The target is an RNase H type-1 domain-containing protein from Candidatus Shapirobacteria.

Target sequence: MKVKIFTDGGSRGNPGNSGFGVVVVDDKNDNIFESYQNMGIKTNNEAEYGGLIFALGWLKDNEDRLQINEAEFYADSELMIKQMQGLYKVKARNLKELNKQARGLILEIKSKIKFSAILRELNNRADLLANRGMDKYENK

Starting minibinder: MPTEEEAKAMMEELGEEFLAIAKELQKKQPLSDEELEDLIDSYLLERGYAGSPLADIYFHAIMLKLRENGILLDTEEVDPYEQLEKFMAAEAAQ

All structures and binding outcomes here come from prediction, and none has been measured.

## Round 1: E37Y/D56E

The starting binder is the first parent. Its Glu37, in helix 2, lies against target Ala92 and holds Arg93 through a salt bridge and a backbone hydrogen bond. Its Asp56, in helix 3, pairs with target Lys89.

E37Y/D56E may render the binder far less potent at binding the target than the parent. No reliable complex emerges. Losing the charge that faces Arg93 is a plausible cause, but this round cannot separate the mutations.

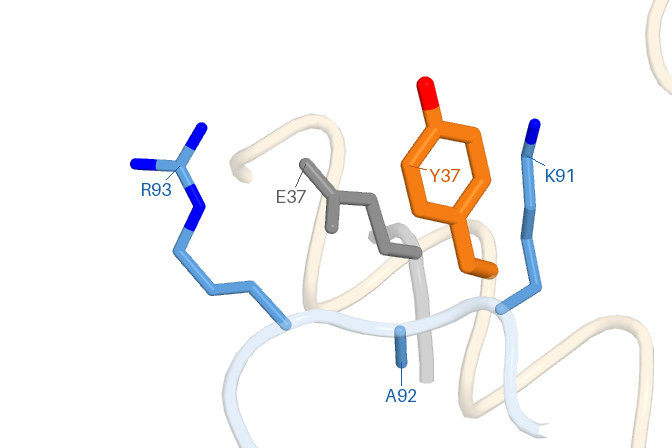
E37Y beside target Lys91, Ala92 and Arg93, with the old side chain gray, the new one orange and target residues blue. Here and below, any dashes link polar atoms that lie close in one sampled model; some don't hold up in repeat predictions, and the text doesn't count them.

## Round 2: H60N

Binder His60, in helix 3, has no lasting contact with the target. With H60N, the binder is expected to bind about as tightly, and the parent stays. Asn60 is also unengaged. Target Lys91 trades its salt bridge to binder Asp41 for one to Asp56, perhaps an even exchange.

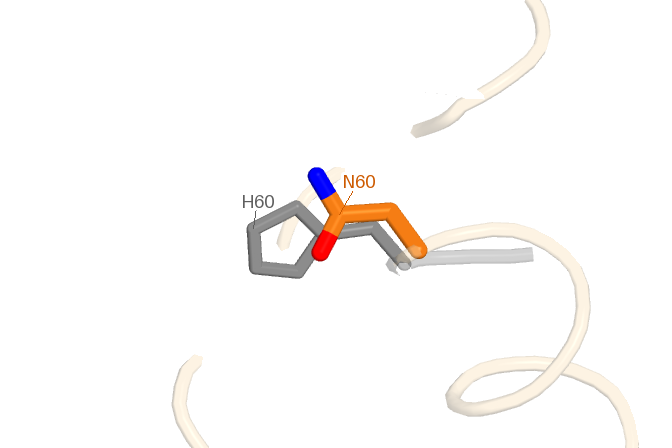
H60N, with no target residue near enough to draw.

## Round 3: D33T/D38H

In binder helix 2, Asp33 only grazes target Arg93, whereas Asp38 hydrogen-bonds to target Thr43, Asn45 and Asn94 and touches Leu95. With D33T/D38H, predicted binding comes out much weaker than for the parent. The variant cannot be placed reliably. Histidine may fit the polar network poorly, though D33T could contribute.

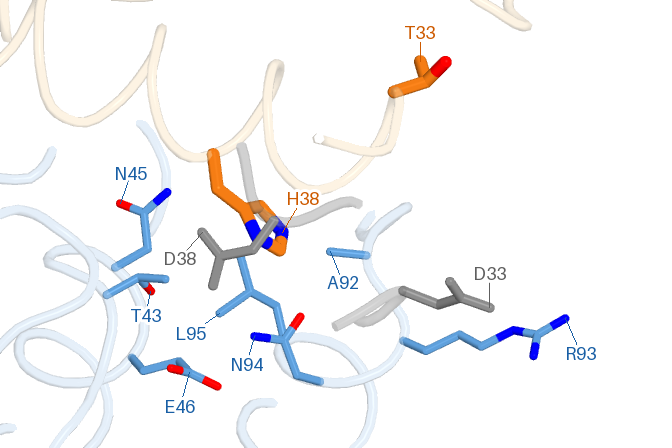
D33T/D38H with target Thr43, Asn45, Glu46, Ala92, Arg93, Asn94 and Leu95.

## Round 4: L45H/K86A

Binder Leu45, in helix 2, rests against target Glu78, Leu79 and Tyr88, while binder Lys86, in helix 4, makes no consistent contact. In the prediction, the L45H/K86A variant performs far worse than the parent. Its position is uncertain. Polar histidine probably suits this largely hydrophobic patch badly, although its effect is not isolated.

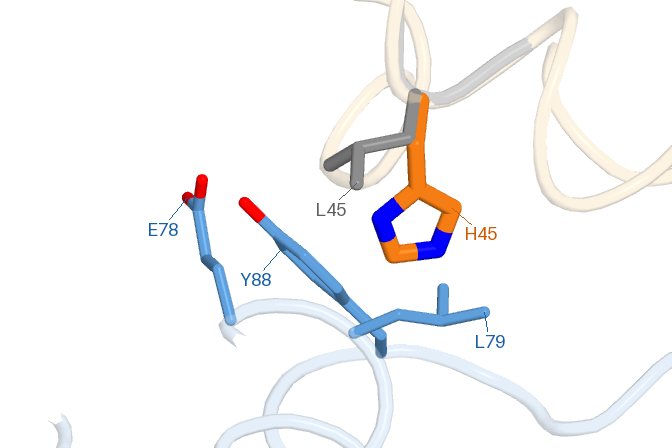
L45H overlaid on the parent's pose, with target Glu78, Leu79 and Tyr88.

## Round 5: D56E

Binder Asp56 meets the target through its salt bridge to Lys89. D56E alone may make the binder more potent at binding the target, and the variant becomes the parent. Glu56 keeps the bridge and also packs against Lys89, probably thanks to its extra methylene. This points to E37Y as the liability in round 1.

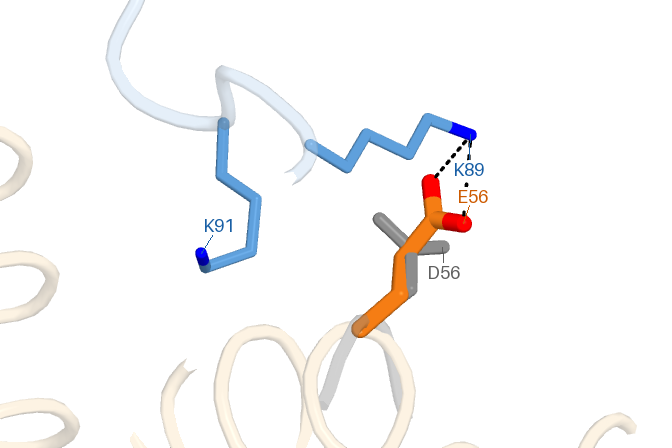
D56E with target Lys89 and Lys91.

## Round 6: E56F

Binder Glu56 offers target Lys89 both packing and an opposite charge. With E56F, the binder is expected to bind far less tightly. No dependable binding mode is found. A ring could lie along the lysine, but apparently that cannot replace the salt bridge.

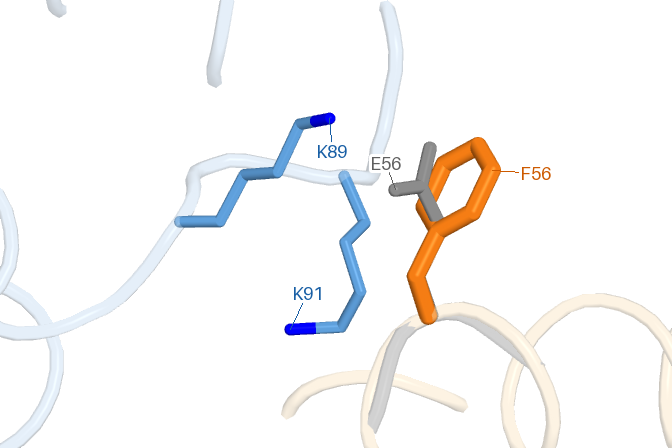
E56F overlaid on the parent's pose, with target Lys89 and Lys91.

## Round 7: D38T/E56H

Binder Asp38 bonds to target Thr43, Asn45 and Asn94, close to the like charge of Glu46. Binder Glu56 pairs with target Lys89. With D38T/E56H, computed binding comes out far weaker than for the parent. The new contacts are unresolved. Any relief of repulsion from Glu46 seems outweighed by the loss of one or both carboxylates.

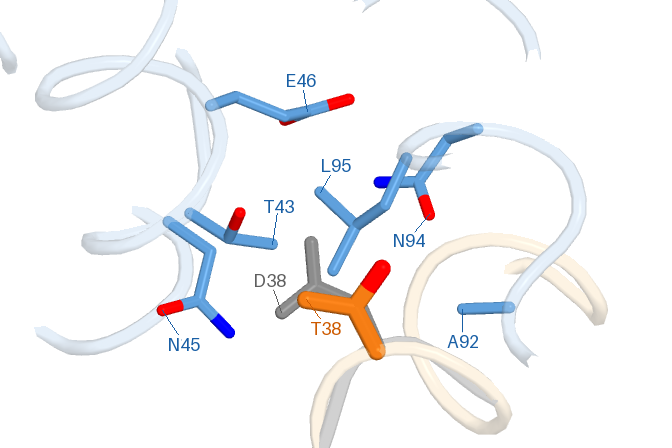
D38T overlaid on the parent's pose, with target Thr43, Asn45, Glu46, Ala92, Asn94 and Leu95.

## Round 8: E56M

Flexible, uncharged methionine replaces binder Glu56, the partner of target Lys89. The E56M variant is predicted to perform much worse than the parent. It has no convincing placement. Together with E56F, this suggests that reach helps here only when the side chain carries a negative charge.

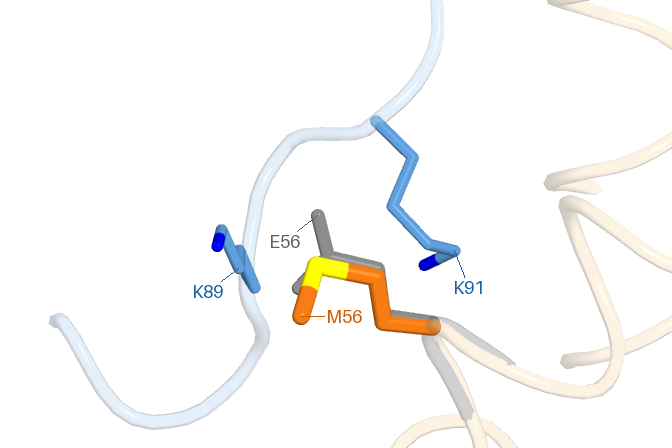
E56M overlaid on the parent's pose, with target Lys89 and Lys91.

## Round 9: F59Q

Binder Phe59, in helix 3, leans on target Lys91. F59Q may leave the binder far less potent at binding than the parent. The modelled complex is too uncertain to read. The ring likely supports the lysine's hydrocarbon stem in a way that polar glutamine cannot.

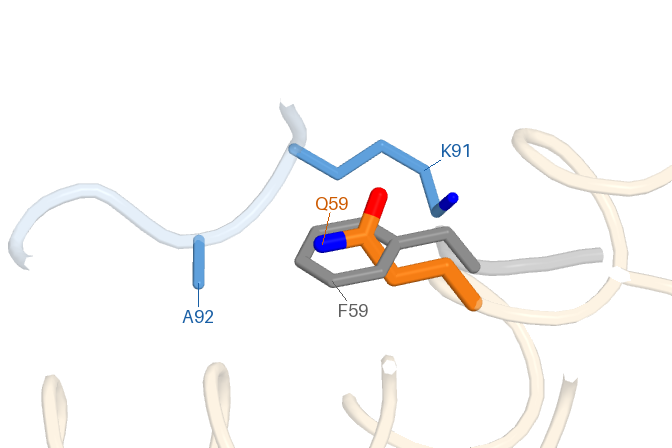
F59Q with target Lys91 and Ala92.

## Round 10: A50L

Ala50, in a binder loop, touches target Tyr88. With A50L, the binder is expected to bind much less tightly. Leu50 reaches target Glu78, Leu79 and Tyr88, and binder Asp41 gains contact with Leu79, but binder Leu45 loses that whole patch. The larger residue appears to displace a better-seated one, so its new contacts bring no net benefit.

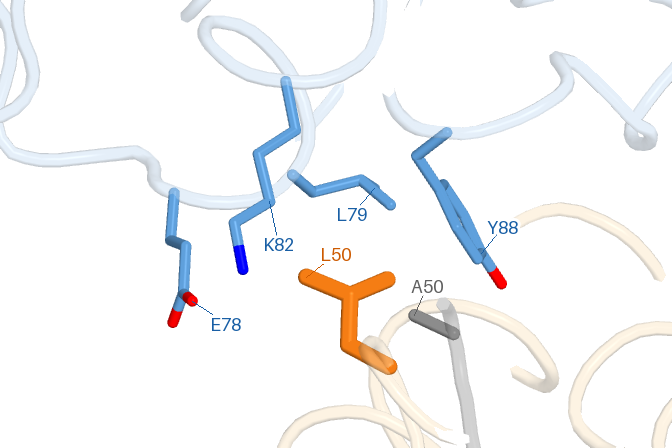
A50L with target Glu78, Leu79, Lys82 and Tyr88.

## Round 11: D41Q

Binder Asp41, in helix 2, hydrogen-bonds to the backbone of target Lys91 and Ala92, and also packs and forms a salt bridge with that lysine. With D41Q, modelled binding comes out far weaker than for the parent. No trustworthy arrangement results. A neutral amide presumably cannot stand in for a carboxylate that engages both backbone and charge.

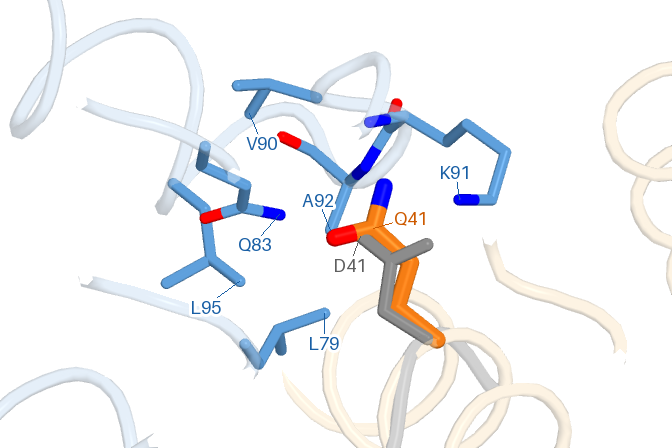
D41Q overlaid on the parent's pose, with target Leu79, Gln83, Val90, Lys91, Ala92 and Leu95.

## Round 12: L39F/L72K

Binder Leu39, in helix 2, just brushes target Asn14, and binder Leu72, in a loop, has no stable target contact. The L39F/L72K variant is predicted to perform better than the parent, and both mutations carry forward.

Phe39 covers target Asn14, Pro15 and Thr43. Binder Lys72 remains unengaged, while nearby Thr75 now touches target Arg93. Broader packing by the ring is a likely explanation, but neither mutation is tested alone.

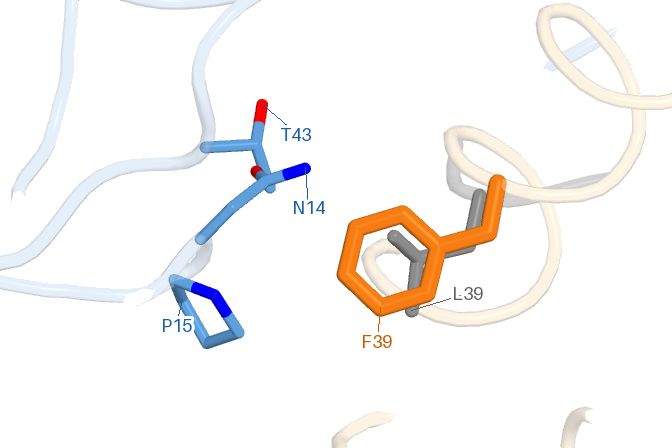
L39F with target Asn14, Pro15 and Thr43.

## Round 13: E37P

Binder Glu37 touches target Ala92 and engages both the backbone and the charge of Arg93. E37P may render the binder much less potent at binding than the parent. Where it docks is unclear. Proline removes the salt bridge and may also distort helix 2, which carries much of the interface.

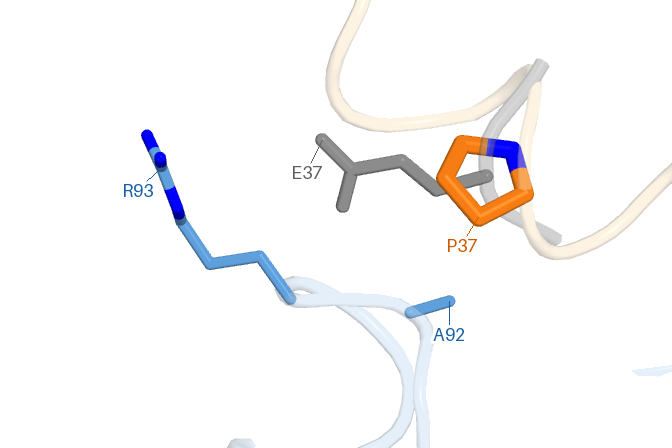
E37P with target Ala92 and Arg93.

## Round 14: E37Y/L45F

Aromatic residues replace binder Glu37, which pairs with target Arg93, and binder Leu45, which sits on target Glu78, Leu79 and Tyr88. With E37Y/L45F, the binder is expected to bind far less tightly. No new contacts can be assigned. The lost charge could be responsible, as in round 1, so the effect of Phe45 itself remains unknown.

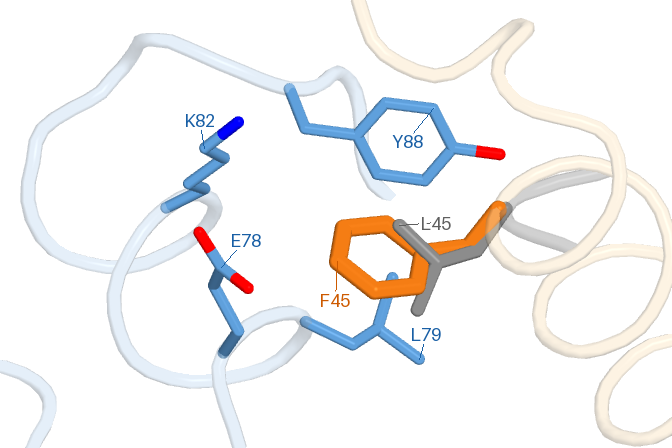
L45F with target Glu78, Leu79, Lys82 and Tyr88.

## Round 15: D41E

Binder Asp41 holds the backbone of target Lys91 and Ala92 and pairs with the lysine's charge. With D41E, predicted binding comes out stronger than for the parent, and the mutation is kept.

Glu41 preserves those interactions and adds packing against target Ala92 and Leu95, although binder Gln29 loses its hydrogen bond to the backbone of target Pro15. Glutamine is similar in length and fares poorly, so the gain probably needs reach and charge together.

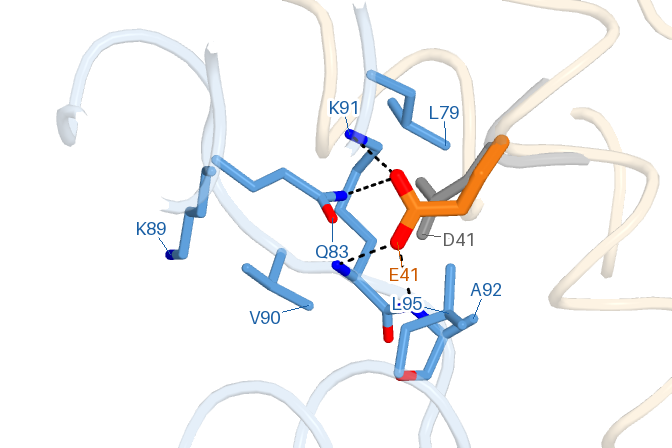
D41E with target Leu79, Gln83, Lys89, Val90, Lys91, Ala92 and Leu95.

## Round 16: L45A

Binder Leu45, lying across target Glu78, Leu79 and Tyr88, is trimmed to alanine. In the prediction, the L45A variant performs far worse than the parent. It lacks a well-defined bound position, likely because a methyl group is too short to cover the patch.

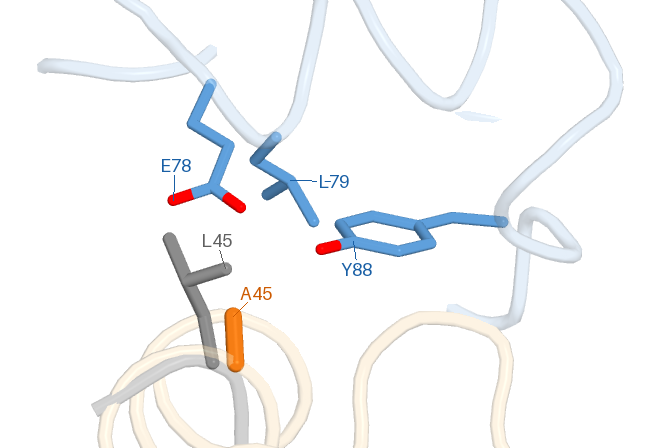
L45A overlaid on the parent's pose, with target Glu78, Leu79 and Tyr88.

## Round 17: E41L/S42Y

Binder Glu41 engages target Lys91, Ala92 and Leu95, and its helix neighbor Ser42 hydrogen-bonds to target Asn45. E41L/S42Y may make the binder far less potent at binding than the parent. No credible complex is obtained. Leucine cannot make the carboxylate's polar bonds and tyrosine may crowd Asn45, so either could be responsible.

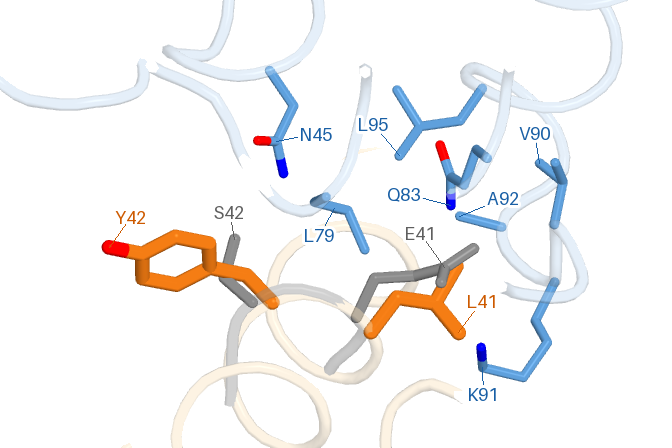
E41L/S42Y overlaid on the parent's pose, with target Asn45, Leu79, Gln83, Val90, Lys91, Ala92 and Leu95.

## What the predictions favor

The best design is the round 15 variant, L39F/D41E/D56E/L72K relative to the start. It is predicted to bind far better than the starting binder, with a confidently modelled interface.

Final sequence: MPTEEEAKAMMEELGEEFLAIAKELQKKQPLSDEELEDFIESYLLERGYAGSPLAEIYFHAIMLKLRENGIKLDTEEVDPYEQLEKFMAAEAAQ

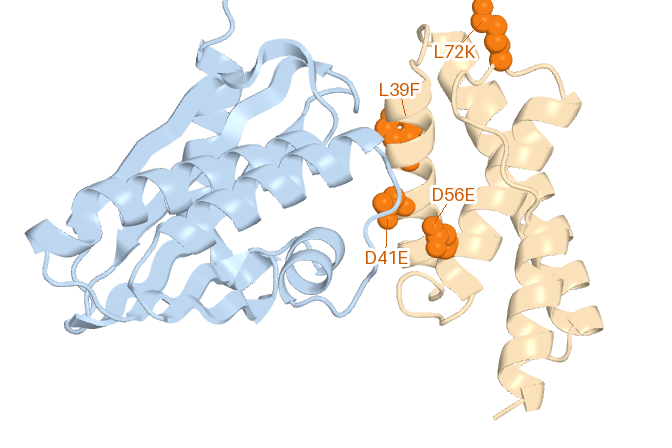
The final complex, with the target pale blue, the binder pale orange and side chains that differ from the start as orange spheres.

The predictions favor an acidic binder face along the target's basic stretch from Lys89 to Arg93. Binder Glu56, Glu41 and Glu37 pair with target Lys89, Lys91 and Arg93 respectively, and glutamate is preferred over aspartate at 41 and 56. Small polar Asp38 and Ser42 on the binder appear to suit the region around target Asn45, though both are changed only alongside other mutations.

Around these, the models favor hydrophobic packing of matched size: binder Leu45 on target Leu79 and Tyr88, a small Ala50 beside it, and binder Phe59 on target Lys91. Binder Phe39 over target Asn14 and Pro15 probably helps too. The changes to avoid are neutralizing the interface acids at 37, 38, 41 and 56, placing proline at 37, shrinking 45, enlarging 50, and making 59 or probably 45 polar.